A single aspartate sits at the edge of a hydrophobic helical stretch of our target, a DUF4843 domain-containing protein. The rest of the site offers tyrosines on strands and phenylalanines in loops, and facing it is an 80-residue minibinder.

Target sequence: MKFLSYTTILFLAAVLLTACNKDPHTPKGVLDLDHHYYAIFFPNNNTAITATRSQAALVKLPVQFYSTFTRPYDAVCKYAVTTFGVTPPAVRGVDYDVVDKNGTVLTPVSDSSFQLIFPGAVQAMDTIYLKMLNNTMPGARKFEVHILENITPEFTVDKFSTAFRRPITIN

Starting binder sequence: DPFVEYLQNLLPEMIEHTGGDVERIKNYIRILALKHYIANGYTVKEVKIEFEIVDGEQRFKVIVKFMDGTEKIFYLYVNQ

The two are predicted to dock like this:
């Protein structure tokens, strides 16, 4: 059996497939993925979660980062906490904090925006952490964590409409 | 399956664009599969992709695992 390297075989196949194609499957579709990455909550849905205000354990929100190959730059996924459209609202610093894996309070890079850094734009999983602060005022409080689109001159980290938010109820 | 046919038709462009880099091709397939299945209401656990040569035929075996424990398996052939 004659055996070519994977690269040689795939390259030869590509050369043989030079037909002009008016189909929406043009090379632009593939090229759009080179610097366009995706951040998605895991599980891949927008399902609400519940936390207990007095819990010692951090609330963990896993995030999947999908990429085509390693780059000489770091990709940045942005996320925010919001109370838009929820009642009664939780207050950051009173009902919860955004923290790192060790429980150290994070400072947002802008108003409510925080970051997950993916070195080399390498496909990975990371985690958003929240610390419950045991607010003694009665009544459940609500907020959401949203993955945000991040568009830069070098890359875009996009989100999925079906897997970009975590509604949270603090009981 | 229209999505599998779409990927099969796009594979030559992936090969040309990457210069036949198998690992980059796998990553393109993975992202396109994620976009498709998540947009169609699935909760995807993992997309595994293996490049195989079986009886002289080069193919990508694509395994999409869903959170409900079900899987979808399909193949993309280099010489289609």
């Amino acid at each position: 059996m004659k055996f070519l390297s994977y690269t040689t075989i795939l390259f030869l196949a590509a050369v043989l497939l030079t037909a002009c194609n008016k189909d929406p499957h043009t090379p632009k579709g593939v090229l759009d993925l080179d610097h366009h990455y995706y951040a998605i909550f895991f599980p891949n849905n927008n399902t609400a979660i519940t936390a207990t205000r007095s819990q010692a354990a951090l609330v963990k929100l896993p995030v999947q980062f999908y990429s085509t190959f390693t780059r000489p730059y770091d990709a940045v996924c942005k996320y925010a906490v919001t109370t838009f459209g929820v009642t009664p609202p939780a207050v950051r610093g009173v009902d919860y904090d955004v923290v790192d894996k060790n429980g150290t309070v994070l400072t947002p890079v802008s108003d409510s925006s925080f970051q997950l850094i993916f070195p080399g734009a390498v496909q990975a999983m990371d985690t958003i952490y929240l610390k419950m602060l045991n607010n003694t005022m009665p009544g459940a409080r609500k907020f959401e964590v949203h993955i945000l689109e991040n568009i830069t001159p070098e890359f875009t980290v996009d989100k999925f409409s079906t897997a970009f938010r975590r509604p949270i109820t603090i009981n | 399956d229209p999505f599998v046919e779409y990927l099969q038709n796009l594979l030559p462009e992936m090969i040309e664009h990457t210069g036949g880099d198998v690992e980059r091709i796998k990553n393109y397939i993975r992202i396109l599969a994620l976009k498709h299945y998540i947009a169609n209401g699935y909760t995807v656990k993992e997309v595994k992709i293996e490049f195989e040569i079986v009886d002289g035929e080069q193919r990508f075996k694509v395994i999409v695992k869903f959170m409900d424990g079900t899987e979808k398996i399909f193949y993309l052939y280099v010489n289609q």

That aspartate is the target's D34, met at the outset by H17 from the binder's first helix and by R24 and Y28 from its second. Every structure here is predicted, and every binding outcome is computed from those structures rather than measured. Each design modifies the best one so far, the incumbent.

## Design 1: E13I and I31Y

Assume E13I and I31Y are introduced. Is binding predicted to drop? Yes, steeply, so the starting binder remains the incumbent. Its E13, on the first helix, rests against target P27, while its I31, on the second, nestles among target L33, Y38, Y66, S67 and T68. The variant cannot be placed reliably on the target, leaving no new contacts to show which replacement is responsible.

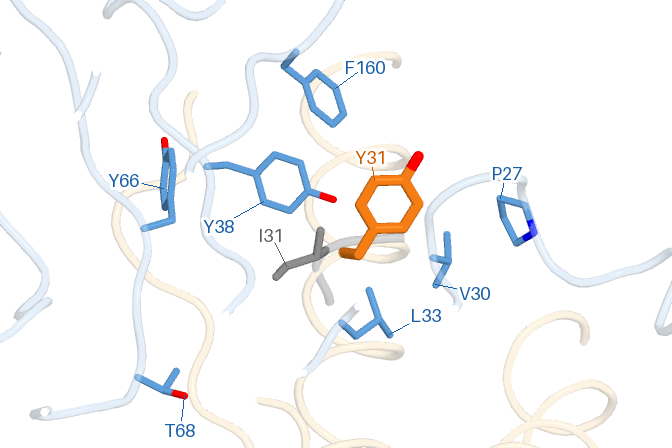
I31Y is shown with the old side chain gray, the new one orange, and target residues including L33, Y38 and Y66 blue. Throughout, dashed lines are the polar contacts of just the one model drawn; a bond that most other predictions lack is treated as absent in the text.

## Design 2: P12G and L34V

Do P12G and L34V together raise, lower or preserve predicted binding? They raise it, and both carry forward. Binder position 12 makes no lasting contact either way, and the smaller valine at 34 leans on target Y66 as leucine does. The binder shifts, bringing its Y28 against target F69, its T43 against target F42, and its V44 backbone into a hydrogen bond with target Q64. Removing a helical proline or trimming the leucine could each allow that resettling.

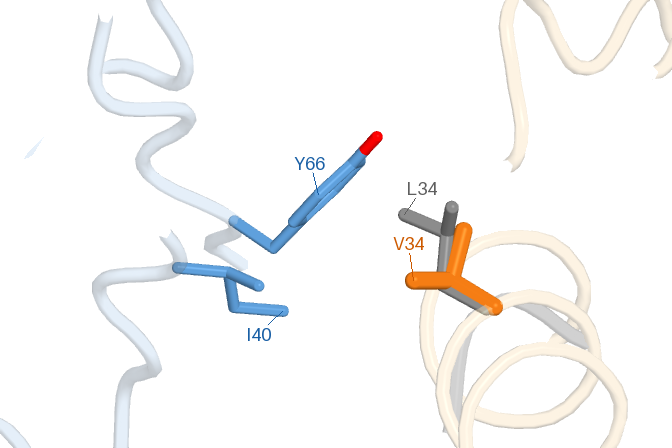
L34V appears beside target I40 and Y66, with the old binder overlaid on the new pose.

## Design 3: N40Q

Suppose we are deciding whether to order N40Q. Is it expected to bind better or worse than the incumbent? Better, and it takes over. Neither amide, on the second helix, touches the target consistently. Elsewhere, binder M67 gains target P43, while binder I31 loses target S67 and T68. These contacts do not readily explain the gain.

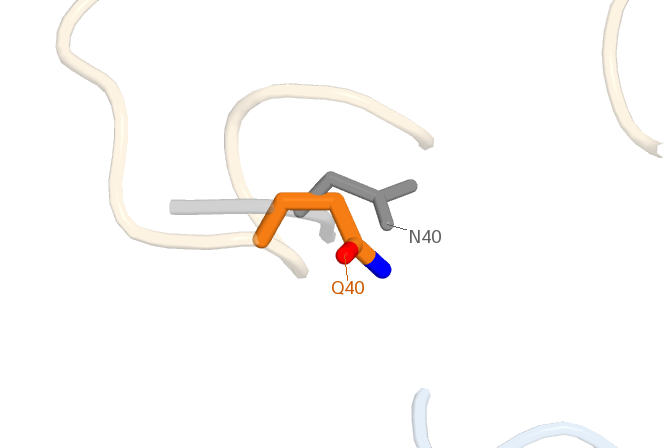
N40Q is shown with no target residue near enough to draw.

## Design 4: Y28F and K35M

Is the Y28F and K35M variant an improvement in predicted binding? No, it is a step backward, and the incumbent stays. Without its hydroxyl, binder residue 28 loses the hydrogen bond to target D34, and it also leaves target F69. Methionine at 35 still lies against target P27 and Y38 but lacks lysine's hydrogen bonds to Y38 and the target's H25 backbone. Most packing survives, so lost polar contacts at either position are the likely cost.

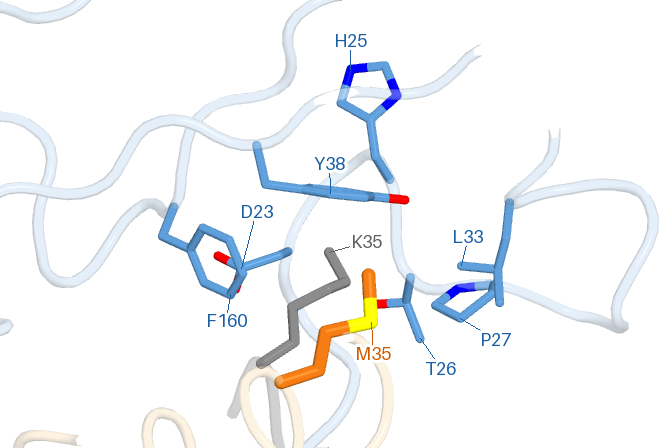
K35M is shown among target residues including H25, P27, Y38 and F160.

## Design 5: R24G and Y28R

Assume we introduce R24G and Y28R. Is binding predicted to drop? Yes, and neither is kept. Arginine at 28 forms a salt bridge with target D34 but gives up the tyrosine's contacts with target T68 and F69. Glycine at 24 only grazes F69, against which the incumbent's arginine rests. The new charge pair apparently cannot offset the lost packing, or perhaps glycine's loosening of the helix.

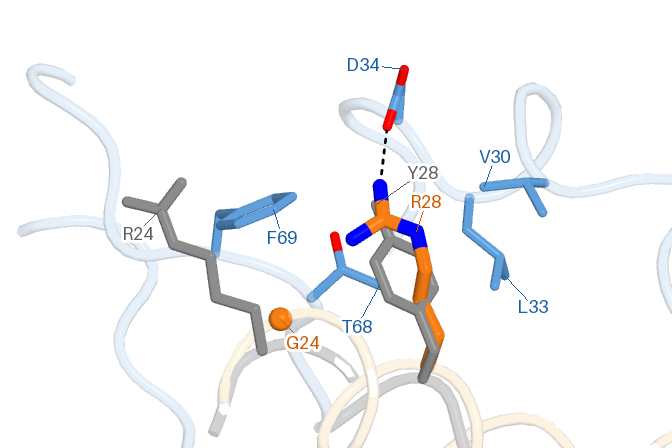
Y28R and R24G appear with target V30, L33, D34, T68 and F69.

## Design 6: E13F

Does E13F raise, lower or preserve modelled binding? It raises it, giving a new incumbent. Glutamate touches only target V30, hydrogen bonding to its backbone, whereas phenylalanine spreads across target T26, P27, V30 and L31. A broad nonpolar ring plausibly suits this largely hydrophobic patch. As the pose adjusts, binder L10 reaches target P27 and V30 and binder R24 pairs with target D34, although binder K35 loses its bond to the target's H25 backbone.

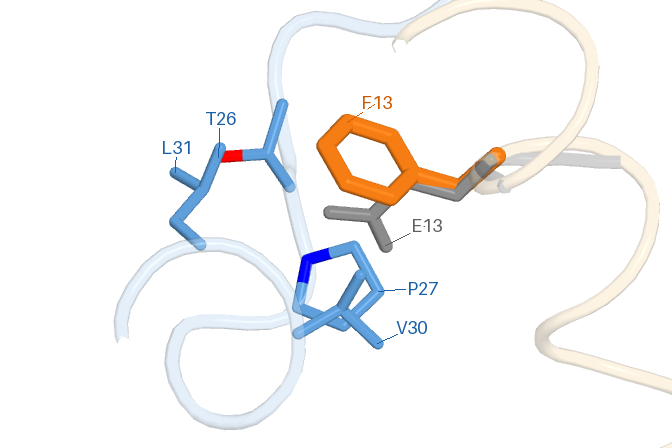
E13F faces target T26, P27, V30 and L31, with the old binder overlaid on the new pose.

## Design 7: M67R

If we order M67R, should we expect better or worse binding? Worse, by prediction, so methionine stays. Both side chains reach from a binder loop to target F42 and P43, so the contacts alone do not explain the drop. One inference is that these nonpolar rings prefer an uncharged neighbour.

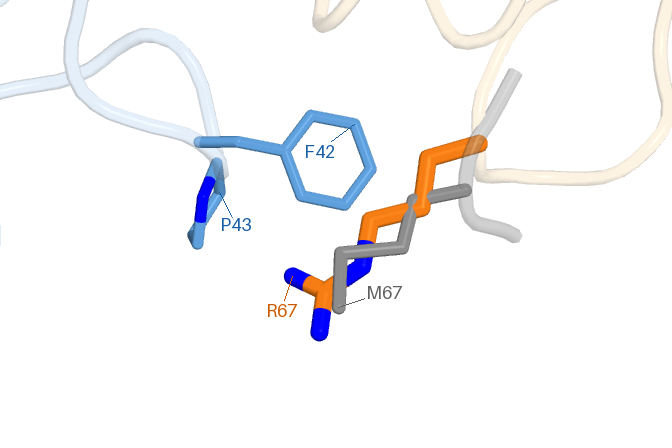
M67R is shown beside target F42 and P43.

## Design 8: F13E and K48E

Do F13E and K48E improve on the incumbent? No, predicted binding falls back, and both are discarded. Residue 13 trades its broad hydrophobic footprint for target V30 alone, and in the shifted pose binder L10 loses target P27. Binder position 48, on a strand, has no persistent contact with either charge. Since design 6 tests the opposite change at 13 by itself, losing the ring is the likelier cause.

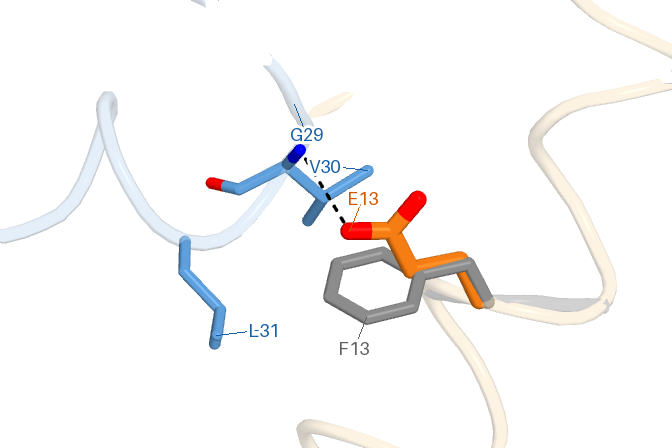
F13E appears with target G29, V30 and L31, with the old binder overlaid on the new pose.

## Design 9: R24V and V44F

Assume R24V and V44F go in together. Is binding predicted to drop? Yes, sharply, and the incumbent holds. Valine at 24 still touches target F69 but cannot form arginine's salt bridge with target D34. In the binder's loop, phenylalanine at 44 lies against target N44, but the backbone hydrogen bonds to target N44 and Q64 disappear, perhaps because the bulky ring displaces the main chain. Either loss could matter.

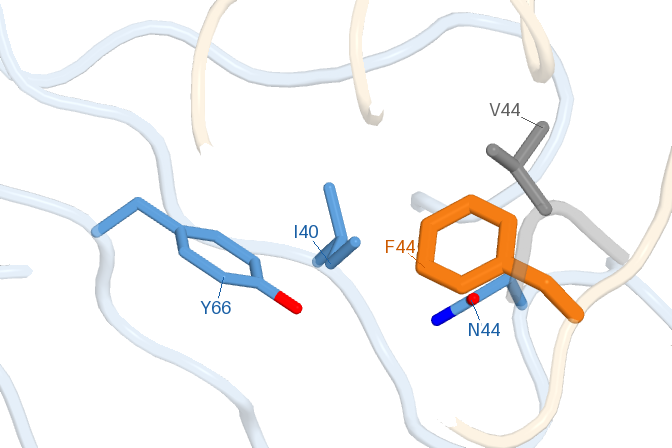
V44F is shown with target I40, N44 and Y66.

## Design 10: L32M and V34P

Do L32M and V34P raise, lower or preserve predicted binding? They lower it greatly and are dropped. Binder residue 32 still meets target L33, and binder residue 34 still meets target Y66, but the pose moves and binder R30 leaves Y66. Proline lacks the backbone hydrogen that a helix uses for bonding, so a distorted second helix is a reasonable suspicion, though methionine may contribute.

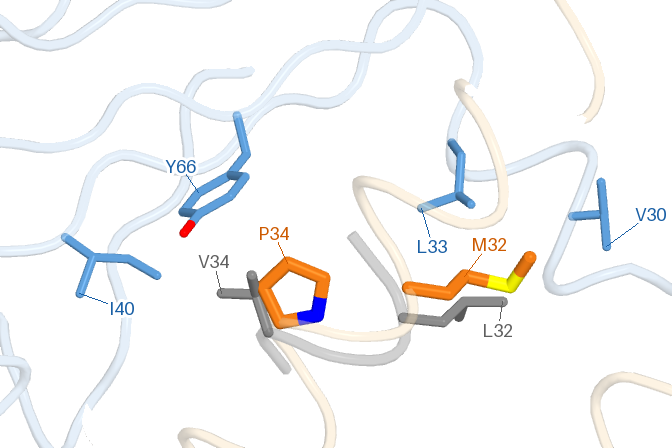
L32M and V34P appear with target V30, L33, I40 and Y66.

## Design 11: V44T and F51I

Say we are weighing an order for V44T with F51I. Is predicted binding better or worse? Far worse, so the incumbent stands. Threonine hydrogen bonds to target N44, but valine's backbone link to target Q64 is gone. On the binder's strand, isoleucine at 51 loses phenylalanine's contact with target T8. The binder also shifts, its T43 leaving target F42. A disturbed loop or altered strand packing could account for the fall.

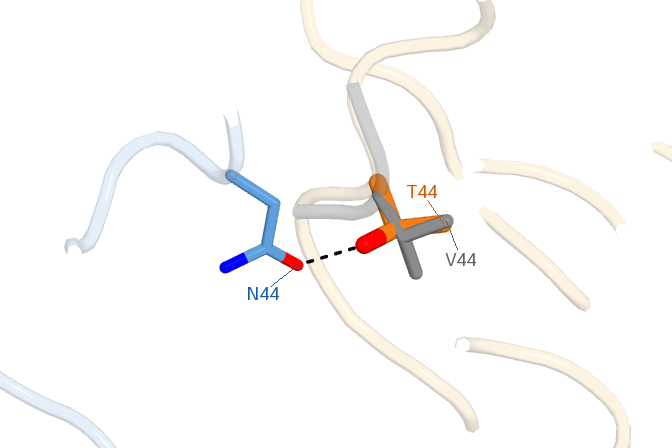
V44T sits beside target N44, with the old binder overlaid on the new pose.

## Design 12: Y6K and I31F

Is the Y6K and I31F variant an improvement? Yes, binding is predicted to improve, and both carry forward. Where tyrosine at 6 has no stable partner, lysine forms a salt bridge with target D23 and touches target H25. Phenylalanine at 31 keeps target L33, Y38 and Y66 and exchanges S67 and T68 for F160. The pose shifts, bringing binder F3 and L10 onto H25.

Both the charge pair and the aromatic packing may help, and we cannot separate them. Since a ring fits here, bulk at 31 alone seems unlikely to explain design 1.

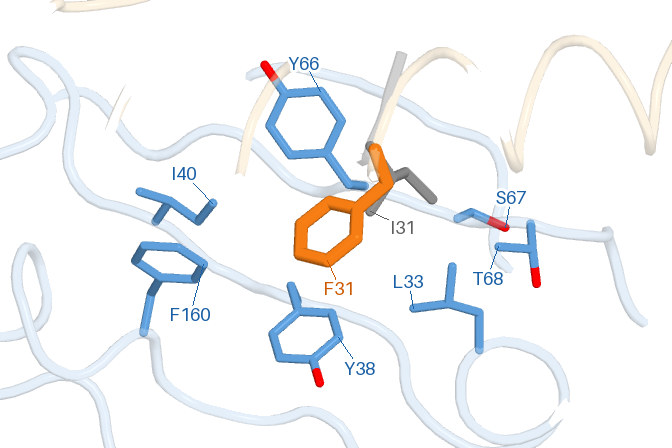
I31F is shown among target residues including L33, Y38, Y66 and F160.

## Design 13: L32F and K35G

Assume L32F and K35G are introduced. Is binding predicted to drop? Yes, by a wide margin, and neither is retained. In the incumbent, L32 fits against target P24, H25 and L33, and K35 against target P24 and F160. The variant yields no trustworthy bound arrangement, so crowding by the ring and weakening of the helix by glycine remain conjectures.

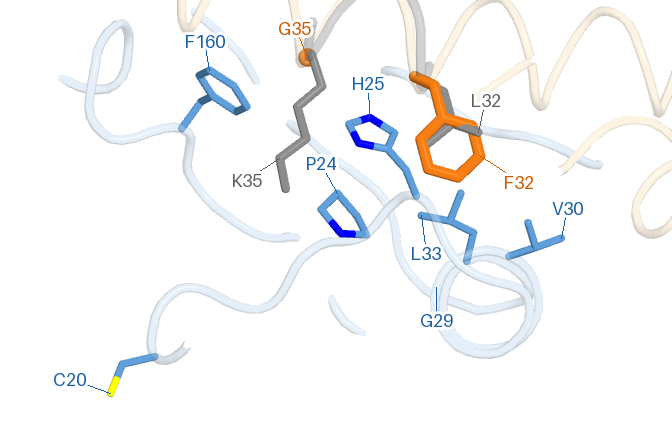
L32F and K35G appear with target residues including P24, H25, L33 and F160.

## Design 14: N27L

Does N27L raise, lower or preserve computed binding? It lowers it severely, so asparagine stays. From the second helix, its amide hydrogen bonds to the backbone of target T68. Leucine touches target T68 and F69 but cannot make that bond. The pose shifts, and target D34 loses both its salt bridge with binder R24 and its packing against binder Y28. This single replacement suggests that the asparagine holds the helix in register.

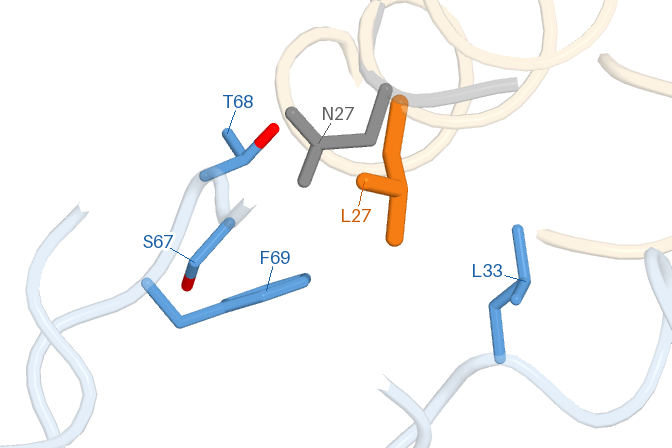
N27L appears with target L33, S67, T68 and F69, with the old binder overlaid on the new pose.

## Design 15: L10W and K35M

Were we to order L10W with K35M, would it be expected to bind better or worse? Far worse, and the incumbent remains. Tryptophan at 10 keeps leucine's contacts with target T26, P27 and V30 but loses target H25, as do binder F3 and K6. Methionine at 35 keeps target F160 and loses target P24. The large ring may pry the first helix away, but K35M also features in the drop in design 4, so neither can be blamed alone.

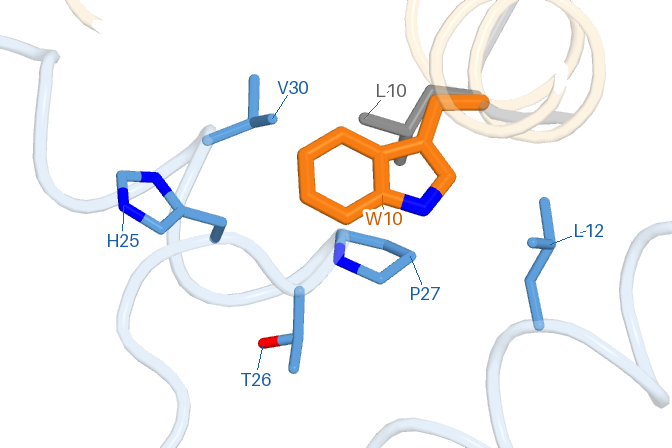
L10W appears with target residues including H25, T26, P27 and V30, with the old binder overlaid on the new pose.

## What the predictions favor

The best design overall is design 12, which carries Y6K, P12G, E13F, I31F, L34V and N40Q. It is predicted to bind far better than the start, with a confidently modelled interface.

Final binder sequence: DPFVEKLQNLLGFMIEHTGGDVERIKNYIRFLAVKHYIAQGYTVKEVKIEFEIVDGEQRFKVIVKFMDGTEKIFYLYVNQ

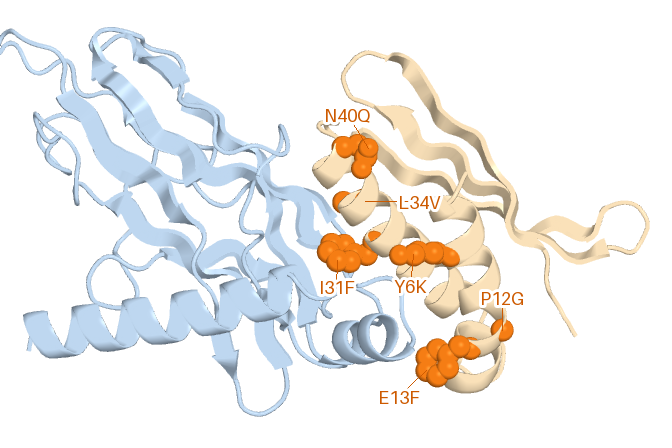
The whole final complex shows the target in pale blue, the binder in pale orange, and side chains that differ from the start as orange spheres.

Along the binder's first helix, the predictions favor hydrophobic cover for target P27, V30 and L31, most clearly from phenylalanine at 13, with leucine at 10 alongside. Lysine at 6, facing target D23, and phenylalanine at 31, among the target's aromatic rings, are favored as a pair, as are glycine at 12 and valine at 34. Glutamine at 40 helps for no evident reason.

Polar contacts appear to position this packing. The strongest case is binder N27 bonding to the target's T68 backbone. Paired replacements also suggest keeping binder R24 and Y28 for target D34, leucine at 32, lysine at 35, and valine at 44, whose backbone meets target N44 and Q64. The predictions argue against arginine in place of methionine at binder position 67 and, less directly, against proline or glycine in the second helix. They also disfavor swapping the hydrogen-bonding side chains on that helix's binding face for nonpolar ones, even when much of the packing survives.